A phenylalanine sits in a loop of the target, with a leucine beside it and another two positions away. This hydrophobic cluster, along with nearby acidic residues, a short strand and a helical surface, forms the site addressed by a 114-residue nanobody. The target is a putative pre-16S rRNA nuclease from Mycoplasmatota, possibly a single domain of it.

Target sequence: MRKLGLDLGNRTLGIALSDELGFLASGLETFRFEEKDFKSALDYTLKVIVQYNVDSVVLGLPKNMDGSLGEQANLTKEFKLDLERESNIKVILWDERLTSRMASNMMKSQNLKRKKRKKDIDKMAAIIILQGYLDSQG

Starting nanobody: QVQLQESGGGLVQAGGSLRLSCAASGSFFSVARVGWYRQAPGKQREFVAISFRDRTKYAGSVKGRFTISRDNAKNTVYLQMNSLEPEDTAVYYCNVQTSFGNYWGQGTQVTVSA

Backbone model:
Amino acid sequence: MRKLGLDLGNRTLGIALSDELGFLASGLETFRFEEKDFKSALDYTLKVIVQYNVDSVVLGLPKNMDGSLGEQANLTKEFKLDLERESNIKVILWDERLTSRMASNMMKSQNLKRKKRKKDIDKMAAIIILQGYLDSQG
Amino acid sequence: QVQLQESGGGLVQAGGSLRLSCAASGSFFSVARVGWYRQAPGKQREFVAISFRDRTKYAGSVKGRFTISRDNAKNTVYLQMNSLEPEDTAVYYCNVQTSFGNYWGQGTQVTVSA
């Protein structure tokens, strides 16, 4: 069963997917939607969950620069509740400042800045979120 | 672009051993998920052994008989196959996966005679 990593912004949903063994997070795509149209982001997430046989979701929890929780964190928590209700699967909130040393090294070693592909960069946050969670489970 | 070069396949009698090697080009090997899959005639490709960081995992059918190892300095992954059985007959594929790419070798044939 695969795990799904999500980075929810106001206009974009970054999506990462684990391998079937739960070792490696890979970027899937960035889904774009009208500003704060979280219904569209939710509907798309439900489609991805079915398509890839996802058994849990790791959703990034944004914080202000000083570490406090603000409006975006509250919107993210609302998204979690809606997603759990509609999908009947567990959604895990993951502090985006929690990264594994291995996830950081993976980004450096893959020379992401040298790839020149914007879609890979846009997926970076979701990959970091999911990989951090996967590393914590080992 | 990652290029994979497999070697070490062949014909062996049941109970024998083989060691497969897969040399990878590119700079991402040390952080990649690397491993071996196999495909027997008429069957789906199946997982054999995976190495990622300090973790390994084996298919139940090969656990205790096969050992995966890696040499990051040589960008090479190995599969030591002991106590081979006719059911291990398959094309064995090297796999290297990163967060942004998934790469496969051309495969090497392993045939285990009764």

All structures here are computed, and so is each verdict on whether an edit helps, harms or preserves binding. Numbering runs sequentially along each chain, not by an antibody scheme. Edits always belong to the nanobody, and each design is compared with the baseline, the best design so far.

At the start, the nanobody's framework Phe47 and CDR2 gather around target Leu21, Phe23 and Leu24. Its Arg33 and Arg53 form salt bridges with target Asp19 and Asp135, respectively, while CDR3 reaches the strand and the helical surface.

## Design 1

T98L/F100H is predicted to impair binding severely, and no reliable pose emerges. In the baseline, CDR3 Thr98 only grazes the target, while its neighbor Phe100 rests against target Gln110, Leu112, Asp120 and Ile127. A smaller, more polar histidine may cover that surface poorly, though the leucine could also be responsible.

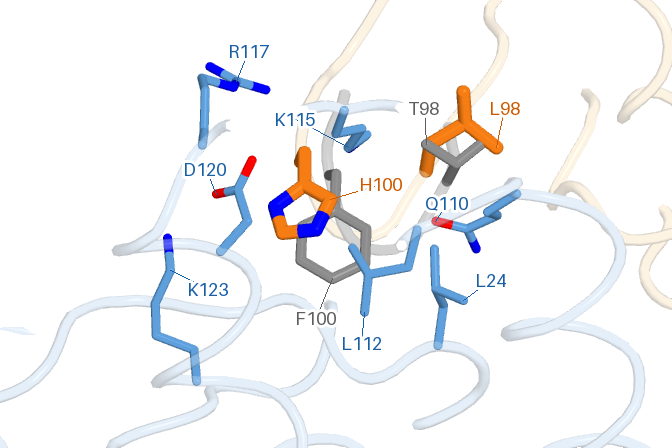
F100H/T98L laid onto the baseline pose near target Leu24, Gln110, Leu112 and Asp120, with old side chains gray, new ones orange and target residues blue. Only one of the repeated predictions is pictured each time, with dashes for its possible hydrogen bonds; the discussion ignores those that don't recur across predictions.

## Design 2

With T98H/F100Q, binding is predicted to weaken sharply, leaving the complex uncertain. Glutamine replaces the ring that lay on target Leu112 and Ile127 with a flexible amide, and histidine adds bulk at position 98. Because the same two positions change together again, their effects remain entangled.

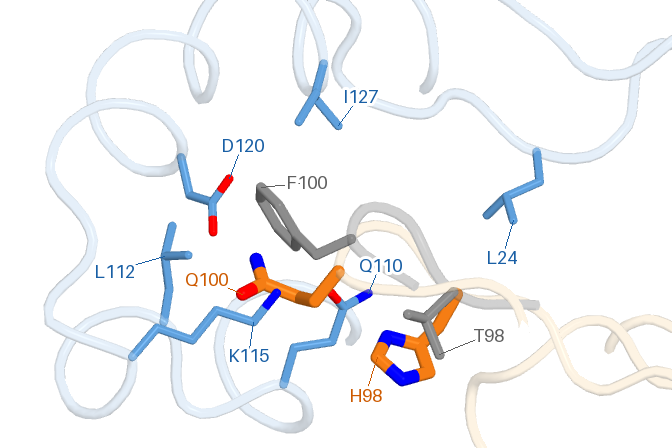
F100Q/T98H superimposed on the baseline pose, with target Leu24, Gln110, Leu112 and Ile127.

## Design 3

F52I/R53M, in CDR2, is predicted to weaken binding greatly, with no dependable placement on the target. Phe52 lies against target Phe23 and Leu24, and Arg53 pairs with target Asp135. Isoleucine keeps the hydrophobicity but lacks a flat face, and methionine cannot form a salt bridge. Either loss could matter.

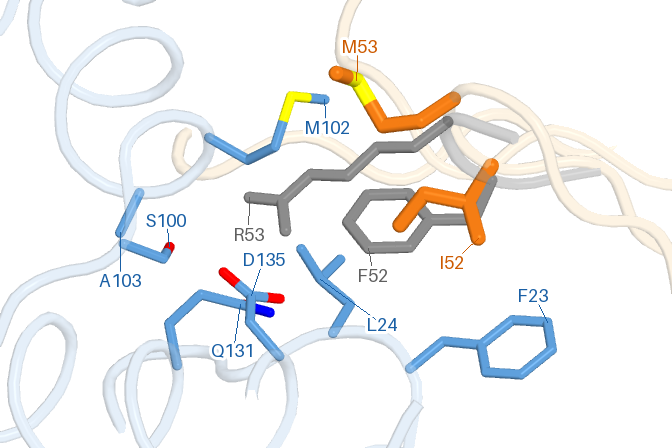
F52I/R53M overlaid on the baseline pose beside target Phe23, Leu24 and Asp135.

## Design 4

R55K/S99Y is predicted to improve binding, and both edits enter the baseline. In CDR3, Ser99 touched target Ile127 and hydrogen-bonded to the backbone at target Ala25 and Gly27. Tyr99 gives up the Ala25 bond but keeps the backbone-to-backbone bond with Gly27, and its ring reaches target Leu24, Met106, Ile127 and Gln131. Filling this space between loop and helices plausibly explains the gain, although the edit is not tested alone.

In CDR2, Lys55 only brushes target Phe23, where arginine had packed, and Lys57 also loses that contact. Meanwhile, the nanobody's Arg33 gains contact with Phe23 and a salt bridge to target Glu20, which also hydrogen-bonds with framework Tyr37.

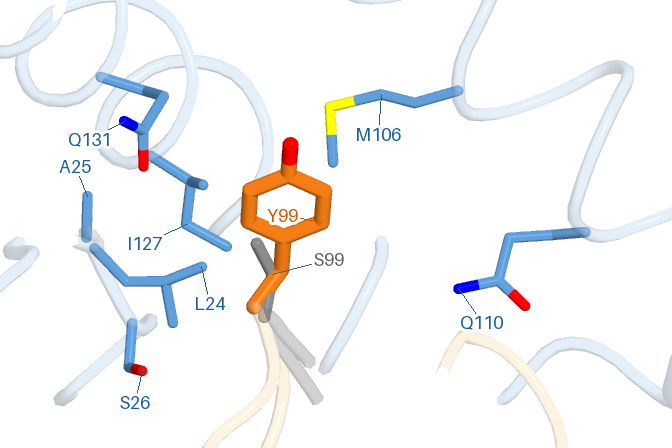
S99Y among target Leu24, Ala25, Met106, Ile127 and Gln131.

## Design 5

A large loss of binding is predicted for R33H/F100Y, whose pose is unresolved. Arg33, in CDR1, bridges target Asp19 and Glu20 while lying along Phe23 and Leu24. Histidine is shorter and mostly neutral, so it is unlikely to reproduce that arrangement. Tyrosine also adds a hydroxyl to the ring at position 100, which now sits against target Asp120, Met124 and Ile127.

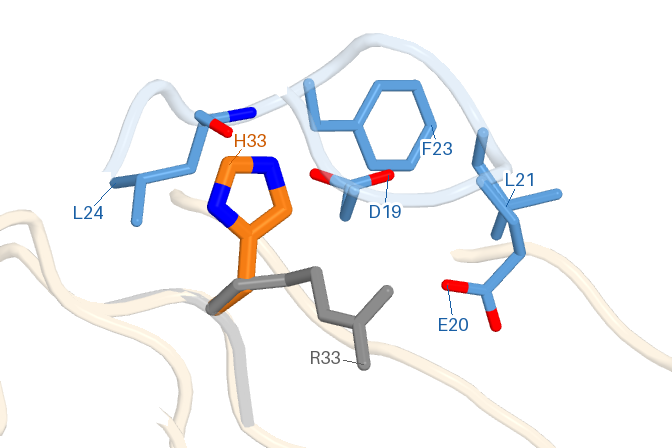
R33H placed on the baseline pose near target Asp19, Glu20, Phe23 and Leu24.

## Design 6

R33Y/F52D is predicted to impair binding heavily, and the model finds no convincing complex. Both original side chains touch target Phe23 and Leu24. Tyrosine puts a rigid ring in place of a flexible chain and its salt bridges, while aspartate brings charge to a hydrophobic patch, where shedding water is likely to be costly.

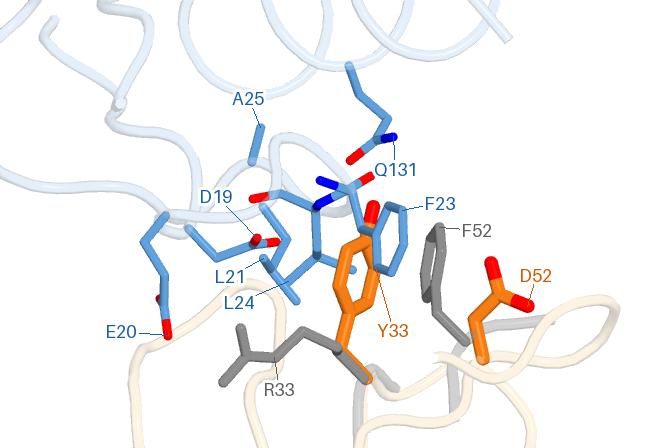
R33Y/F52D laid onto the baseline pose around target Asp19, Glu20, Phe23 and Leu24.

## Design 7

Y99I/F100D is predicted to weaken binding drastically, without a trustworthy pose. These edits remove both adjacent CDR3 rings. Isoleucine probably cannot span from target Leu24 to Gln131 as tyrosine does, and aspartate would bring negative charge near target Asp120 while covering little of Met124 and Ile127.

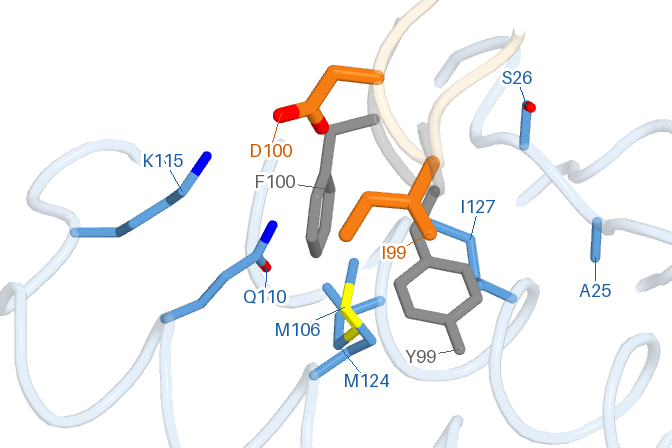
Y99I/F100D with target Met106, Gln110, Met124 and Ile127.

## Design 8

S27T/F100Y is predicted to weaken binding, so the baseline stands. Neither serine nor threonine at CDR1 position 27 makes lasting contact with the target. Tyr100 keeps target Ile127 and picks up Met106 but loses Asp120 and Met124, while nanobody Lys57 regains target Phe23. The hydroxyl may displace the ring, though an indirect effect of Thr27 is possible. Design 5 shares F100Y and fares much worse, suggesting that R33H adds a penalty there.

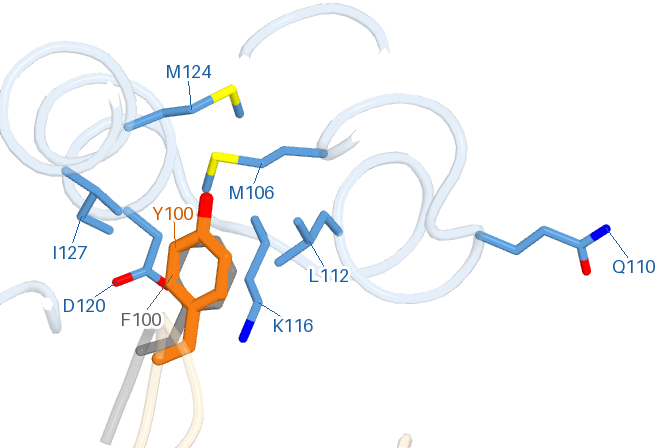
F100Y near target Met106, Asp120, Met124 and Ile127.

## Design 9

Binding is predicted to weaken greatly with Y99R/G101F, and the placement is unreliable. Arginine would carry a charge into the largely hydrophobic space among target Leu24, Met106 and Ile127. Gly101 makes only glancing contact with target Ser26, but phenylalanine there could crowd the interface or restrict the CDR3 backbone.

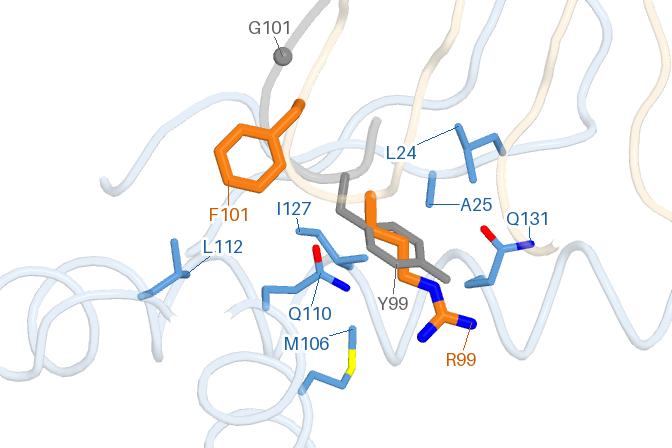
Y99R/G101F alongside target Leu24, Met106, Ile127 and Gln131.

## Design 10

R33D/F100Q is predicted to impair binding severely, with no credible pose. Reversing the charge at position 33 would turn attraction to target Asp19 and Glu20 into repulsion. Glutamine at position 100 again removes the ring from target Ile127, so there are two plausible causes.

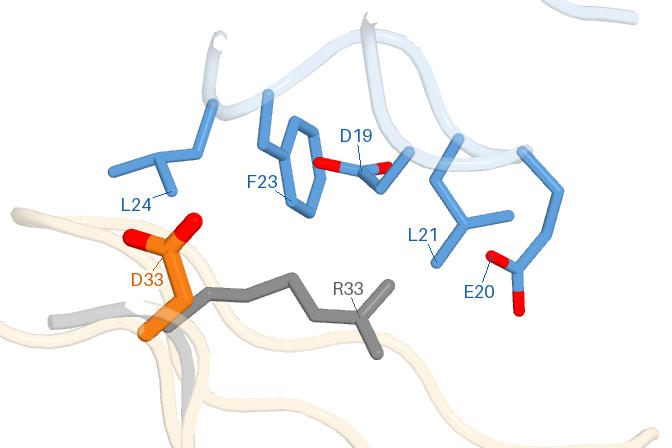
R33D superimposed on the baseline pose beside target Asp19, Glu20 and Phe23.

## Design 11

For V31M/F52K, the prediction is much weaker binding and an undetermined pose. CDR1 Val31 only skims target Leu24, so its contacts say little about how methionine would fare. Lysine at position 52 exchanges an aromatic face for a charged chain, probably a poor partner for target Phe23 and Leu24.

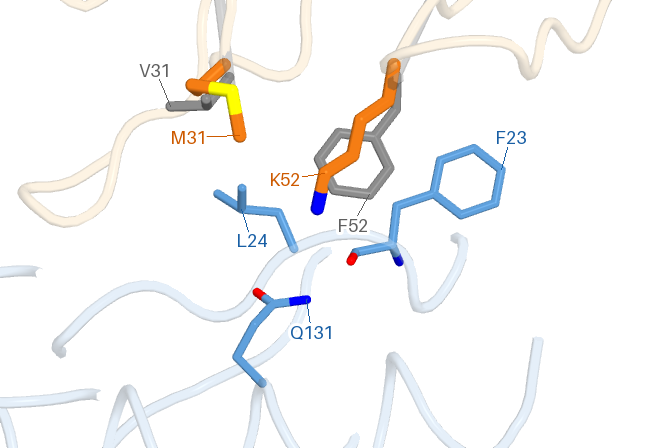
F52K/V31M overlaid on the baseline pose with target Phe23, Leu24 and Gln131.

## Design 12

F52R/R53G is predicted to weaken binding substantially, and no well-defined complex results. Glycine removes the salt bridge to target Asp135. An arginine one position earlier apparently cannot compensate, perhaps because it displaces the ring that covers target Phe23 and Leu24.

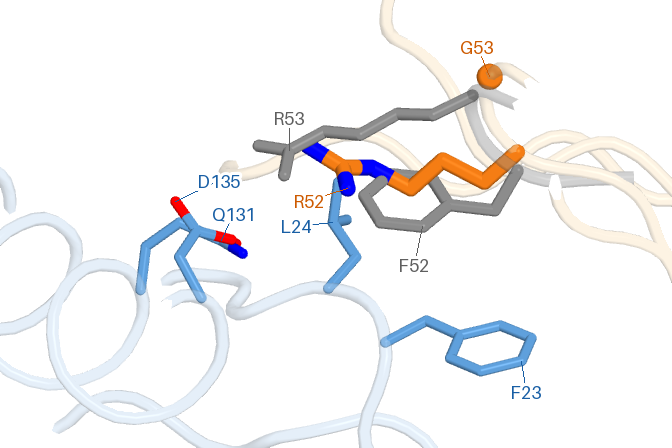
F52R/R53G placed on the baseline pose near target Phe23, Leu24 and Asp135.

## Design 13

I50V/F100W is predicted to strengthen binding and becomes the baseline. In CDR2, the smaller Val50 retains isoleucine's contacts with target Leu21 and Phe23. Trp100 keeps target Met124 and Ile127 and, in this model, reaches Gln110 in place of Asp120. Nanobody Arg33 loses its contact with Phe23. The broad indole plausibly covers the helical surface better, but the valine may contribute too.

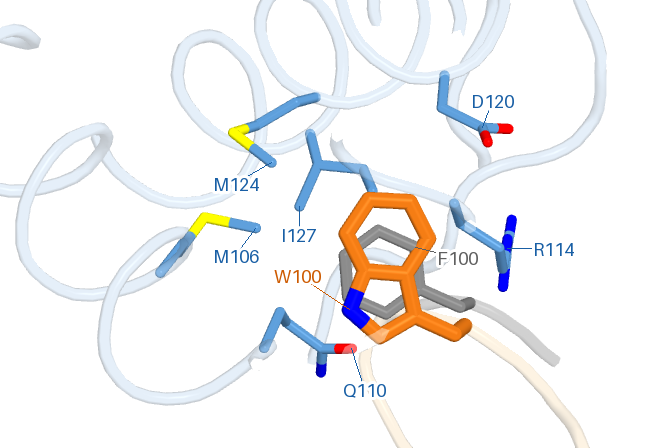
F100W with target Gln110, Asp120, Met124 and Ile127.

## Design 14

R33L/Q97K is predicted to improve binding, and the pair is carried forward. Leucine gives up the salt bridges to target Asp19 and Glu20, yet still touches Asp19 and Leu24 and recovers Phe23. In CDR3, Lys97 abandons glutamine's contact with target Leu24 and hydrogen bond to Ser26, and lies against Asp19. Elsewhere in the nanobody, Lys55 settles against Phe23 and Tyr37 loses its bond to Glu20.

Arginine's salt bridges are therefore dispensable in this combination. Leucine may suit the hydrophobic loop while lysine keeps positive charge near Asp19, although no replacement salt bridge is modelled.

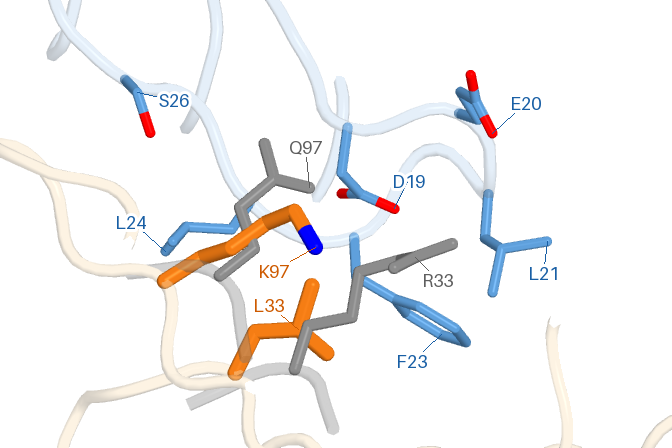
R33L/Q97K among target Asp19, Glu20, Phe23, Leu24 and Ser26.

## Design 15

V31P/K57E is predicted to leave binding essentially unchanged, and the baseline is retained. Pro31 makes firmer contact with target Leu24 than valine did. Glu57 touches target Leu21 and Phe23 just as lysine did, despite the reversed charge. This suggests that position 57 contributes through the hydrocarbon part of its side chain, unless the two edits offset each other.

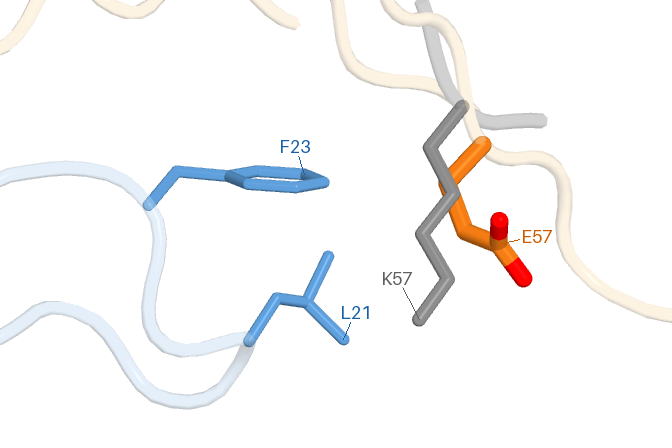
K57E beside target Leu21 and Phe23.

## Design 16

L33F/T98M is predicted to impair binding greatly, leaving the pose in doubt. Phenylalanine may be too bulky where leucine fits against target Asp19, Phe23 and Leu24, echoing the earlier rings at position 33. Thr98 now hydrogen-bonds through its backbone to target Ser26. Methionine could in principle keep that bond, but it might alter the shape of CDR3.

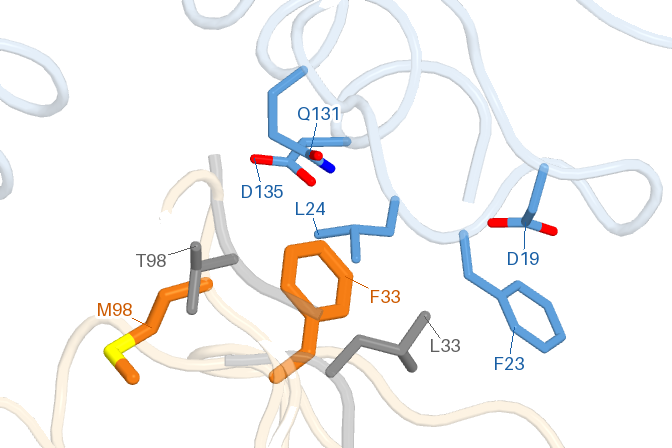
L33F/T98M laid onto the baseline pose near target Asp19, Phe23 and Leu24.

## Design 17

F52I/Y99K is predicted to weaken binding sharply, with no reliable complex. Both rings that touch target Leu24 disappear, and lysine would place a charge near target Met106 and Ile127. F52I again accompanies a large loss, this time with Arg53 intact, but the second edit prevents a separate verdict on it.

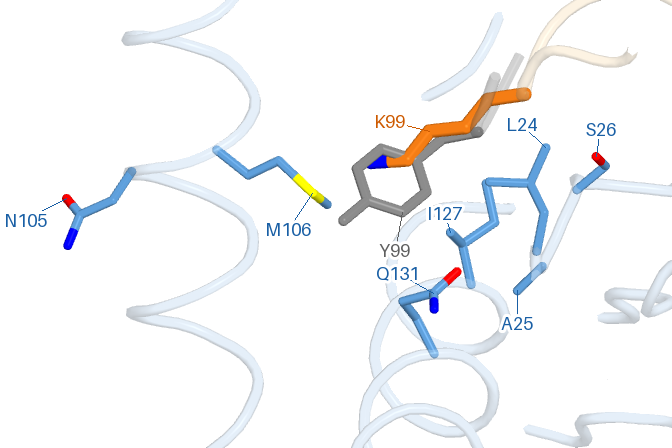
Y99K superimposed on the baseline pose among target Leu24, Met106, Ile127 and Gln131.

## What the target asks of a binder

Design 14 is the best overall, carrying R33L/I50V/R55K/Q97K/S99Y/F100W. It is predicted to bind far more strongly than the starting nanobody, although confidence in its modelled interface is only moderate.

Final nanobody: QVQLQESGGGLVQAGGSLRLSCAASGSFFSVALVGWYRQAPGKQREFVAVSFRDKTKYAGSVKGRFTISRDNAKNTVYLQMNSLEPEDTAVYYCNVKTYWGNYWGQGTQVTVSA

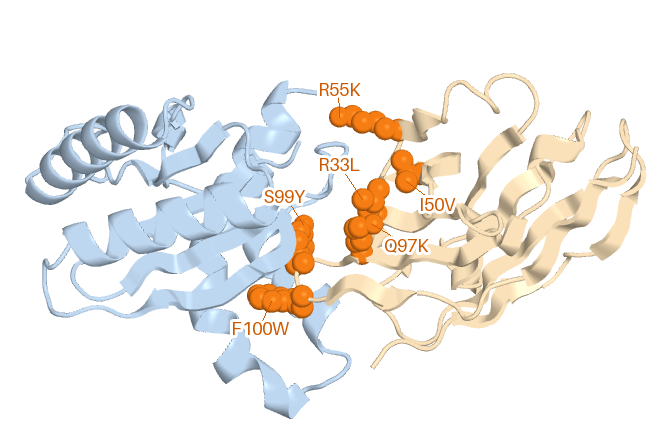
The final complex, with the target pale blue, the nanobody pale orange and side chains that differ from the start shown as orange spheres.

The predictions favor hydrophobic cover for target Leu21, Phe23 and Leu24, supplied by nanobody Leu33, Phe47, Val50 and Phe52. They also favor two large CDR3 rings. Tyr99 spans the gap from the target's loop to its helices, and Trp100, in the final model, contacts target Met106, Asp120, Met124 and Ile127 and hydrogen-bonds to Gln110.

Polar contacts frame this core. The backbone at nanobody positions 98 and 99 bonds to target Ser26 and Gly27, Arg53 pairs with target Asp135, and Lys97 sits by target Asp19. Nanobody positions 31 and 57 appear more tolerant.

Because every edit comes in a pair, the cautions are inferences. The predictions argue against rings or negative charge at nanobody position 33, larger side chains at 98, and charged side chains at 52, 99 or 100. They favor keeping phenylalanine at 52, tyrosine at 99, and tryptophan or phenylalanine at 100 over smaller or more polar replacements.